# Substitutions in a minibinder for a Cannabis sativa RNase H domain protein

The target is an RNase H type-1 domain-containing protein from Cannabis sativa.

Target sequence: MVTILLLLGKASSGAANSSSVEDTPALYVDATLDHDHCITGLGCIFKVGPHRIIASEKNLKPGASSPIFVEAQALLHGISWCLSSQLKPSFIFTDCLNLVSKVNRNWQDNSALSSLVAQIRHSFSDFPGVSFQYLPRQLNTSAHFLAKEAIRLREDGHEDSY

Starting minibinder sequence: MTAERLVLMFLAALNKAKNKEEVIEGMKRFSEIYEEFKKQSGDPEQAKVLKEYMASQFKELLEEFEQ

Predicted starting complex, target first:
Amino acid sequence: MVTILLLLGKASSGAANSSSVEDTPALYVDATLDHDHCITGLGCIFKVGPHRIIASEKNLKPGASSPIFVEAQALLHGISWCLSSQLKPSFIFTDCLNLVSKVNRNWQDNSALSSLVAQIRHSFSDFPGVSFQYLPRQLNTSAHFLAKEAIRLREDGHEDSY
Amino acid sequence: MTAERLVLMFLAALNKAKNKEEVIEGMKRFSEIYEEFKKQSGDPEQAKVLKEYMASQFKELLEEFEQ
Repeated sequence: MVTILLLLGKASSGAANSSSVEDTPALYVDATLDHDHCITGLGCIFKVGPHRIIASEKNLKPGASSPIFVEAQALLHGISWCLSSQLKPSFIFTDCLNLVSKVNRNWQDNSALSSLVAQIRHSFSDFPGVSFQYLPRQLNTSAHFLAKEAIRLREDGHEDSY
Repeated sequence: MTAERLVLMFLAALNKAKNKEEVIEGMKRFSEIYEEFKKQSGDPEQAKVLKEYMASQFKELLEEFEQ
């Protein structure tokens, strides 16, 4: 049991103590549906560590399909956005637990969702060792806000901290 | 100390855990840190969500090692 204790600050002399958390790159994605107007808002935010925002993007997409389908679309969009922006996440977070389960397992069928899941798995080859994880909405508020803002403003947008 | 920082700390540690003993030690350490976090938190709903989320992550990985 050494790795967890070292990361939690037991070993104060190592370079891999609490400062390694501040250098952890992560992509956060979310999607919000507006069924009344048949549109979907997407939010993507790339952070290094828990609070340092490197870049963010919000997008408006036509259509309001099922929640898991729009989260899969948001994820593929966020991965493509990272590639085009030369951002390399160690973690990818979504608030859709069902999507994480399907992607991280050997799930497949003949649905359109299964095709998206296969594309998502394939895209991970661009980020070796990336961990795709569920993160509750209460812990993923920045991406959720961006997705809702895209709908509220009827617009795309992005921010860079360069 | 923030909830976001605790999530990254413990998820990174869980990715590196090699056996169930390492997961169990992480659970114990999280419980200690969480009690201090809860005392300082001004957001009881987030604190509750953090606890439930991390408990599920520990349980999930522990079950993988027990197979």

All structures and outcomes here are computed rather than measured, so every statement about binding is a prediction drawn from a model of the interface.

## Glu22 to Gln

Glu22, in the binder's second helix, rests against the target's Met1. What happens when Gln removes its charge?

Predicted affinity stays about the same, and the starting design remains the running best. The binder shifts, and Gln22 only grazes the target's Leu5 and Leu7. Neither the charge nor the contact with Met1 appears to matter much.

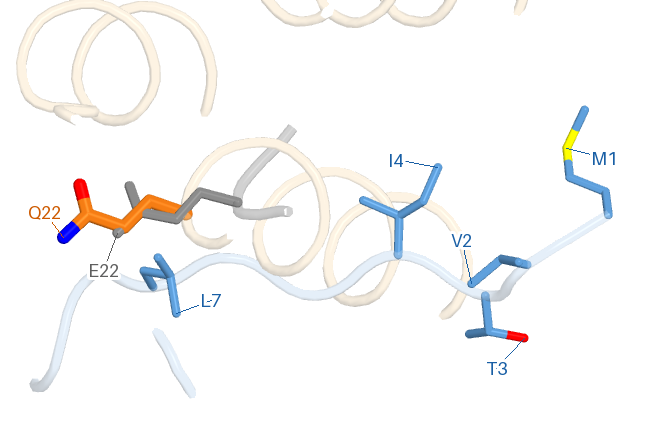
Binder Glu22 to Gln near target Met1, Ile4 and Leu7, with the old side chain gray, the new one orange and target residues blue. In every panel, a dashed line is a polar contact in that particular model; the text goes by what most predictions agree on, which may be fewer bonds.

## Ala13 to Leu

Ala13, in the binder's first helix, packs against the target's Ile4 and Leu7. How does a larger hydrophobic side chain fare here?

Predicted affinity decreases sharply. Leu13 finds no lasting partner, the binder moves, and its Thr2 loses a hydrogen bond to the target's His51. Leucine may be too bulky for the close approach that alanine allows.

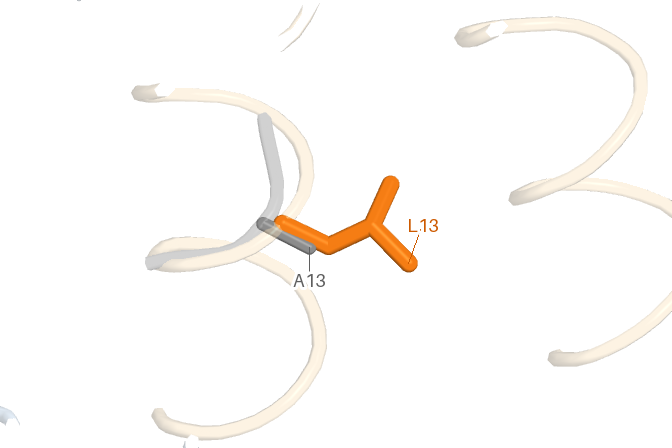
Binder Ala13 to Leu, with the old binder overlaid on the new pose and no target residue near enough to draw.

## Thr2 to Asn and Leu8 to Phe

The binder's Thr2, just before the first helix, hydrogen-bonds to the target's His51. Its Leu8, within that helix, nestles among the target's Val21, Gly49, Pro50 and Phe93. What follows from Asn at position 2 and Phe at position 8?

The pair decreases predicted affinity. Phe8 keeps leucine's partners and adds the target's Thr24, but Asn2 makes no steady contact, and the binder's Leu11 leaves the target's Phe91. The lost hydrogen bond, crowding by the ring, or both could be responsible.

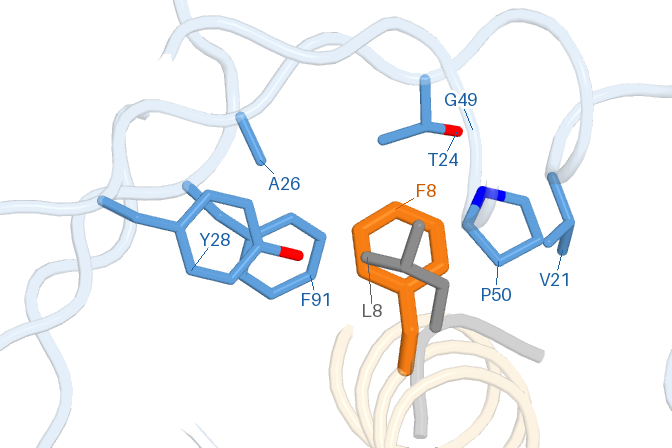
Binder Leu8 to Phe among target Val21, Thr24, Gly49 and Pro50.

## Ala13 to Leu and Glu22 to Asp

The binder's Ala13 lies against target Ile4 and Leu7, and its Glu22 against target Met1. What if Leu at position 13 comes with the shorter Asp at position 22?

Predicted affinity decreases relative to the running best. The pose changes, and neither new residue holds on to the target. Leu13 is the likelier cause, since it is costly alone. The loss is milder this time, for reasons the contacts leave unclear.

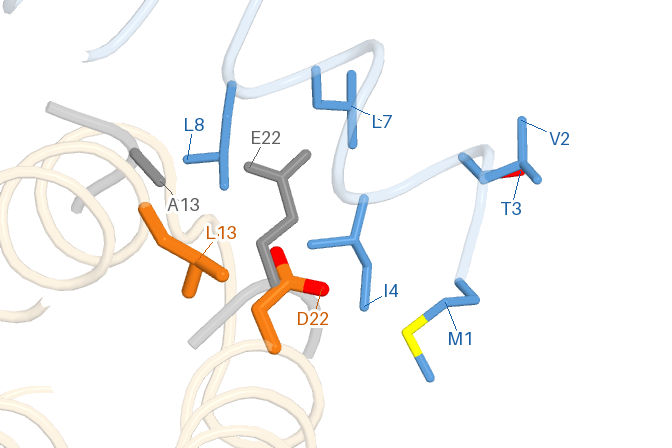
Binder Ala13 to Leu and Glu22 to Asp, with target Met1, Ile4, Leu7 and Leu8.

## Ala3 to Leu

Ala3, early in the binder's first helix, only brushes the target's Leu139. What does the longer reach of Leu do?

This variant shows a decrease in predicted affinity. Leu3 does pack on Leu139, as does the binder's Val7, but Val49 in the third helix loses both Leu139 and the target's Pro136. The new contact seems to displace a more useful one.

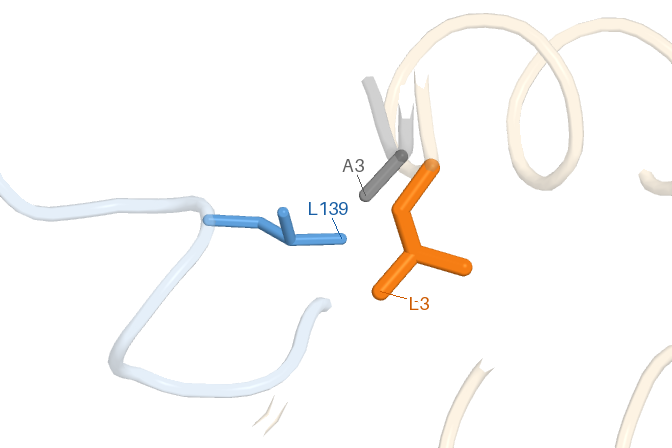
Binder Ala3 to Leu beside target Leu139.

## Leu8 to Lys

The binder's Leu8 sits in the largely nonpolar patch formed by target Val21, Gly49, Pro50 and Phe93. How does Lys compare?

Predicted affinity decreases steeply. No reliable pose emerges, so new contacts cannot be assigned. Burying a charge without a partner is costly, which probably explains the loss and suggests that Leu8 is a hydrophobic anchor.

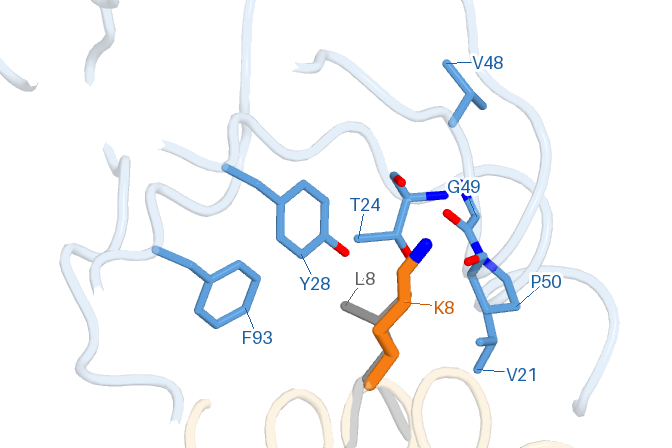
Binder Leu8 to Lys, overlaid on the earlier design's pose, with target Val21, Gly49, Pro50 and Phe93.

## Asn15 to Met

Asn15, in the binder's first helix, lightly touches the target's strand residues Phe91, Ser131 and Gln133. What is the effect of a flexible, nonpolar Met?

There is little change in predicted affinity. Met15 packs on Phe91 and Ser131, while the binder's Glu4 loses target His51 and its Glu25 loses target Met1. The gains and losses may cancel, and the running best stands.

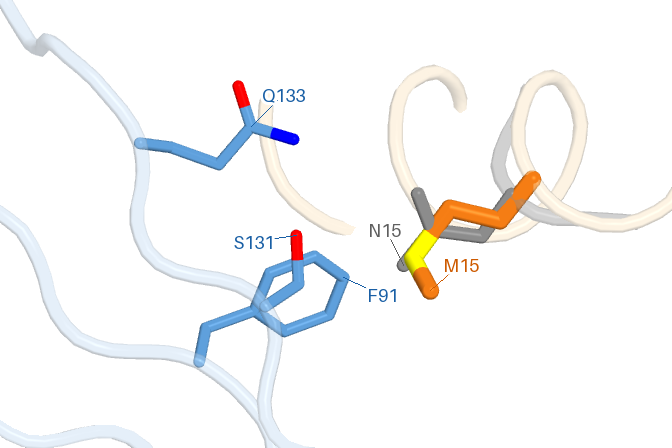
Binder Asn15 to Met with target Phe91, Ser131 and Gln133.

## Glu4 to Lys and Tyr53 to Arg

Glu4, in the binder's first helix, leans on the target's His51. Tyr53, in the third helix, hydrogen-bonds to the backbone of target Tyr134 and packs on Tyr134, Leu135, Pro136 and Leu139. What happens with Lys at position 4 and Arg at position 53?

A large decrease in predicted affinity follows, and the model cannot place the binder with confidence. Arginine is plausibly a poor replacement for a ring lying on nonpolar side chains. The charge reversal at position 4 may also contribute, and this variant cannot separate the two.

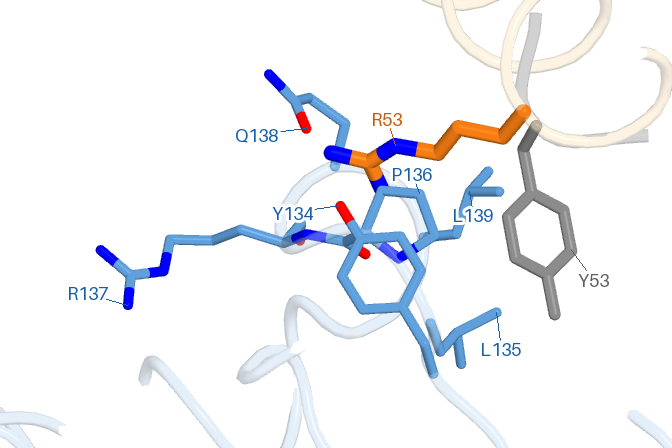
Binder Tyr53 to Arg, overlaid on the earlier design's pose, with target Tyr134, Leu135, Pro136 and Leu139.

## Glu4 to Trp and Lys16 to Gln

In the binder's first helix, Glu4 touches target His51 and Lys16 touches target Thr3. How do Trp at position 4 and Gln at position 16 fare together?

Predicted affinity decreases greatly, again with no dependable pose. Tryptophan may be too large to sit beside the His51 loop, although a cost from Gln16 cannot be excluded.

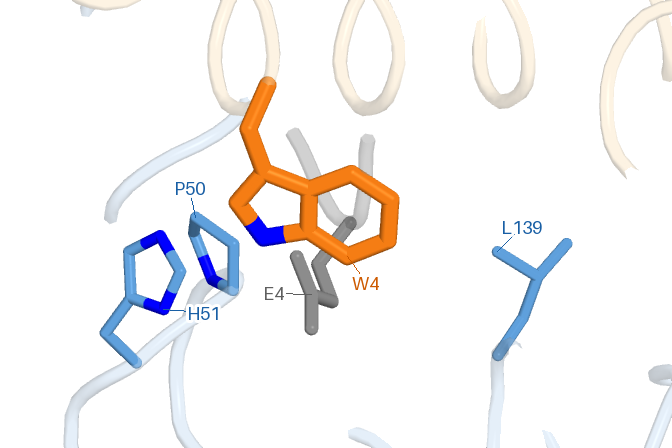
Binder Glu4 to Trp, overlaid on the earlier design's pose, with target Pro50, His51 and Leu139.

## Arg5 to Phe and Glu25 to Trp

Arg5, in the binder's first helix, forms a salt bridge with the target's Glu22 and packs on its Pro50. Glu25, in the second helix, touches target Met1. What comes of making both aromatic, with Phe5 and Trp25?

Together they decrease predicted affinity. Phe5 packs on target Met1, Val21 and Pro50, and Trp25 on target Leu7. However, the salt bridge is gone, and the binder's Thr2 and Glu4 both release His51. The added nonpolar contact apparently fails to repay those losses, though neither substitution can be singled out.

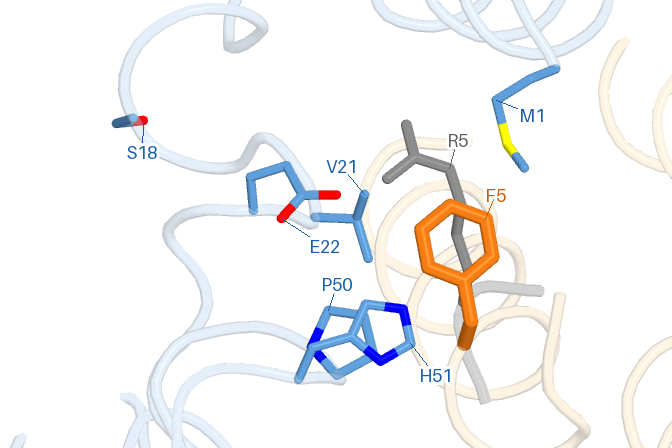
Binder Arg5 to Phe with target Met1, Val21, Glu22, Pro50 and His51.

## Glu4 to Phe

The binder's Glu4 lies against the target's His51. What does Phe do here as the only substitution?

Predicted affinity decreases. Phe4 reaches target Pro50, Phe93, Leu135 and Asn140 in place of His51, and the binder's Thr2 loses its hydrogen bond to that histidine. A large side chain may unsettle this end of the helix, which would also fit the Lys and Trp variants.

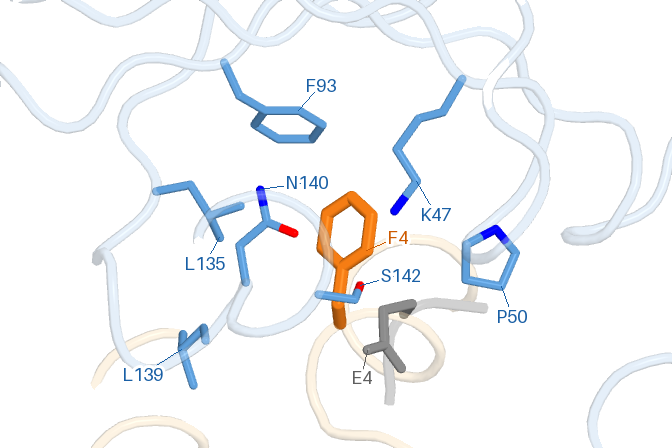
Binder Glu4 to Phe with target Pro50, Phe93, Leu135 and Asn140.

## Ile24 to Tyr and Val49 to Ile

Ile24, in the binder's second helix, has no stable contact with the target. Val49, in the third, packs on target Pro136, Gln138 and Leu139. What results from Tyr24 and Ile49?

Predicted affinity is essentially unchanged, so neither is kept. The pose shifts, but Tyr24 stays out of the interface and Ile49 keeps valine's partners. Either branched hydrophobic residue seems to suit position 49.

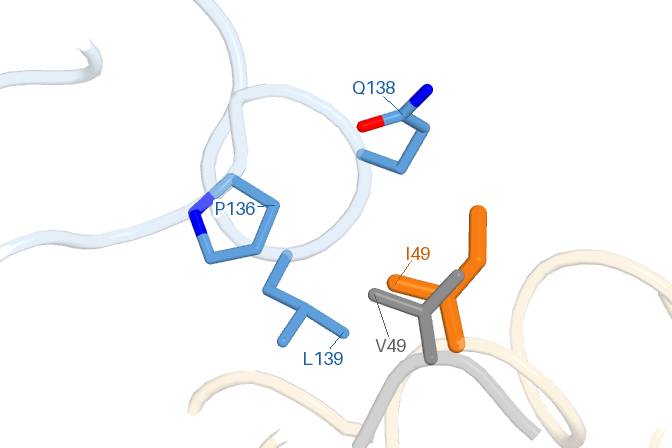
Binder Val49 to Ile against target Pro136, Gln138 and Leu139.

## Leu11 to Met and Gly26 to Ala

Leu11, in the binder's first helix, packs on the target's Phe91 and Phe93. Gly26, in the second, just skims target Met1 and Ile4. How does the design respond to Met11 and Ala26?

Predicted affinity increases, and this variant becomes the running best. In a shifted pose, Met11 keeps both phenylalanines and adds target Gln133, while Ala26 makes no lasting target contact. Methionine may adapt better to the strand surface, and alanine may steady its helix, but their shares of the gain are unknown.

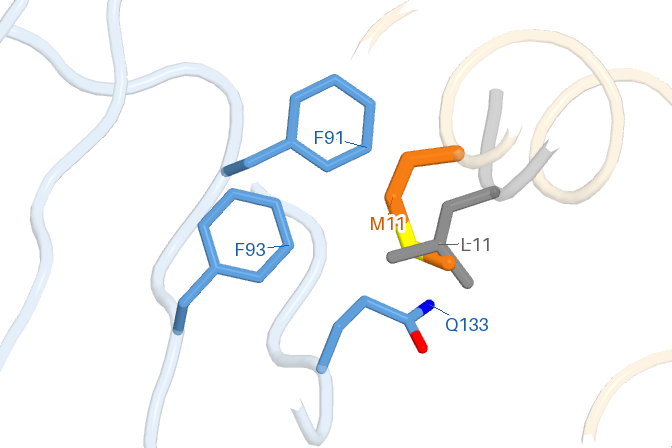
Binder Leu11 to Met with target Phe91, Phe93 and Gln133.

## Arg5 to Val and Leu8 to Phe

The running best, now carrying Met11 and Ala26, still pairs Arg5 with target Glu22 and Pro50, and seats Leu8 among target Val21, Gly49, Pro50 and Phe93. What do Val5 and Phe8 bring?

They bring a large decrease in predicted affinity. Val5 touches Pro50 and His51 but cannot form the salt bridge. Phe8 moves off Phe93 toward target Thr24 and Ala26, and the shifted binder loses Thr2's hold on His51. Both losing Arg5 and adding Phe8 have accompanied earlier decreases, so each is suspect, though neither is tested alone.

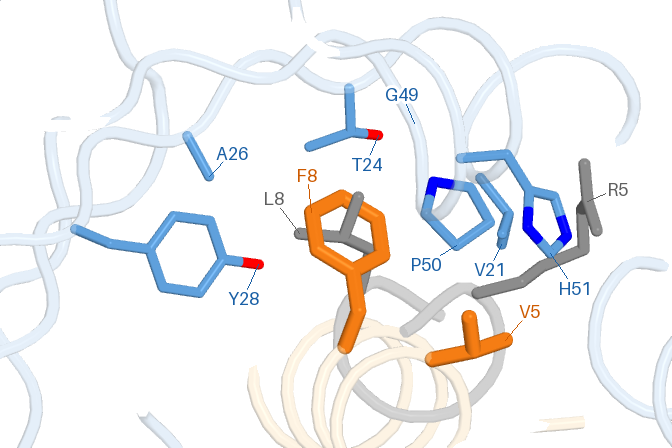
Binder Arg5 to Val and Leu8 to Phe with target Val21, Thr24, Ala26, Gly49, Pro50 and His51.

## Met11 to Val

The binder's Met11 lies on target Phe91, Phe93 and Gln133. What happens with the shorter, branched Val?

The substitution increases predicted affinity, and the running best now carries Val11 with Ala26. Val11 keeps the same partners. In addition, the binder's Val7 packs on Phe93, and its Asn15 hydrogen-bonds to target Ser131 and Gln133. The compact side chain probably lets the helix settle against the strands, bringing its neighbors into contact.

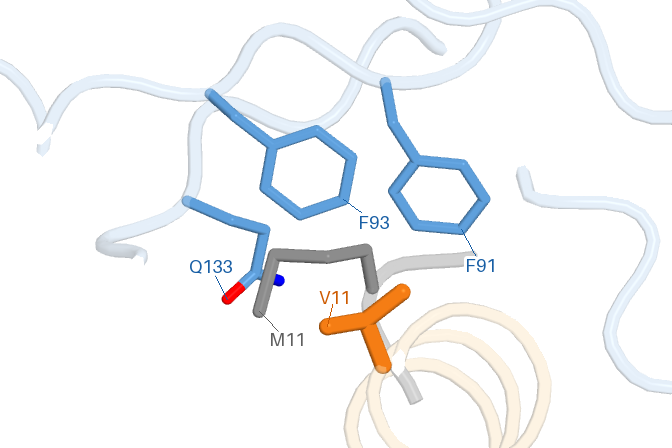
Binder Met11 to Val with target Phe91, Phe93 and Gln133.

## Asn15 to His and Glu64 to Asp

The binder's Asn15 now hydrogen-bonds to target Ser131 and Gln133, and Glu64, in the third helix, forms a salt bridge with target Arg105. What is the effect of His15 and Asp64?

Predicted affinity holds roughly level, and the running best is retained. His15 trades the hydrogen bonds for packing on target Phe91 and Ser131, while Asp64 preserves the salt bridge. As with Met15, packing seems an acceptable alternative at this position.

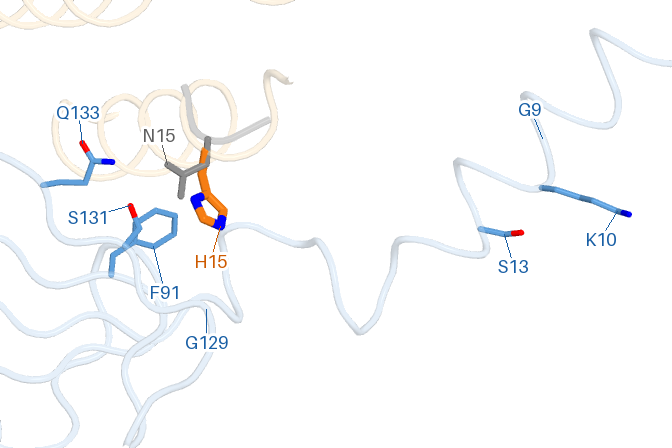
Binder Asn15 to His with target Phe91, Ser131 and Gln133.

## The final design

The best design overall differs from the start by Leu11 to Val and Gly26 to Ala. Its predicted affinity is much higher, and its interface is modeled with confidence.

Final sequence: MTAERLVLMFVAALNKAKNKEEVIEAMKRFSEIYEEFKKQSGDPEQAKVLKEYMASQFKELLEEFEQ

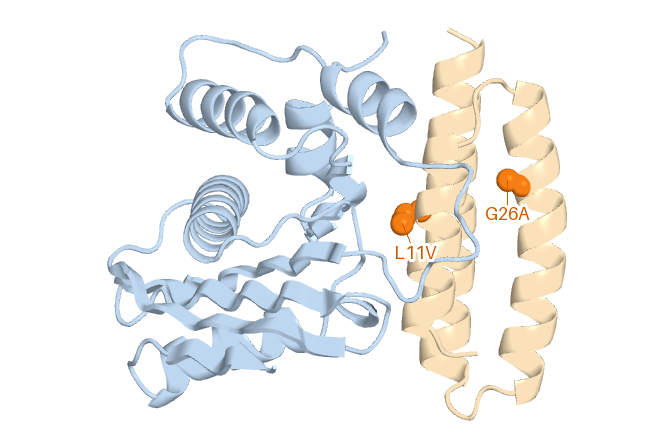
The final complex, with the target pale blue, the binder pale orange and the side chains that differ from the start as orange spheres.

## What this target wants from a binder

The predictions favor a first helix that lays modest hydrophobic side chains on the target's strands and adjoining loops. That means Leu8 against target Val21, Gly49, Pro50 and Phe93, and a compact Val11 against Phe91, Phe93 and Gln133, supported by the binder's Val7 and Met9. From the third helix, Tyr53 and either Val or Ile at position 49 cover the target's Pro136 and Leu139.

Polar contacts surround this core: binder Thr2 with target His51, Arg5 with target Glu22, and Glu or Asp at position 64 with target Arg105. Binder Asn15 pairs with target Ser131 and Gln133, though its position appears tolerant. Ala26 is kept, possibly for helix stability.

The predictions disfavor Lys at binder position 8, Leu at positions 3 and 13, and Phe at position 4. On weaker evidence from paired substitutions, they also argue against Phe8, Lys or Trp at position 4, and replacing Thr2, Arg5 or Tyr53. Extra bulk often makes new contacts here without increasing predicted affinity, so a side chain is best judged by whether it also lets its neighbors keep their hold.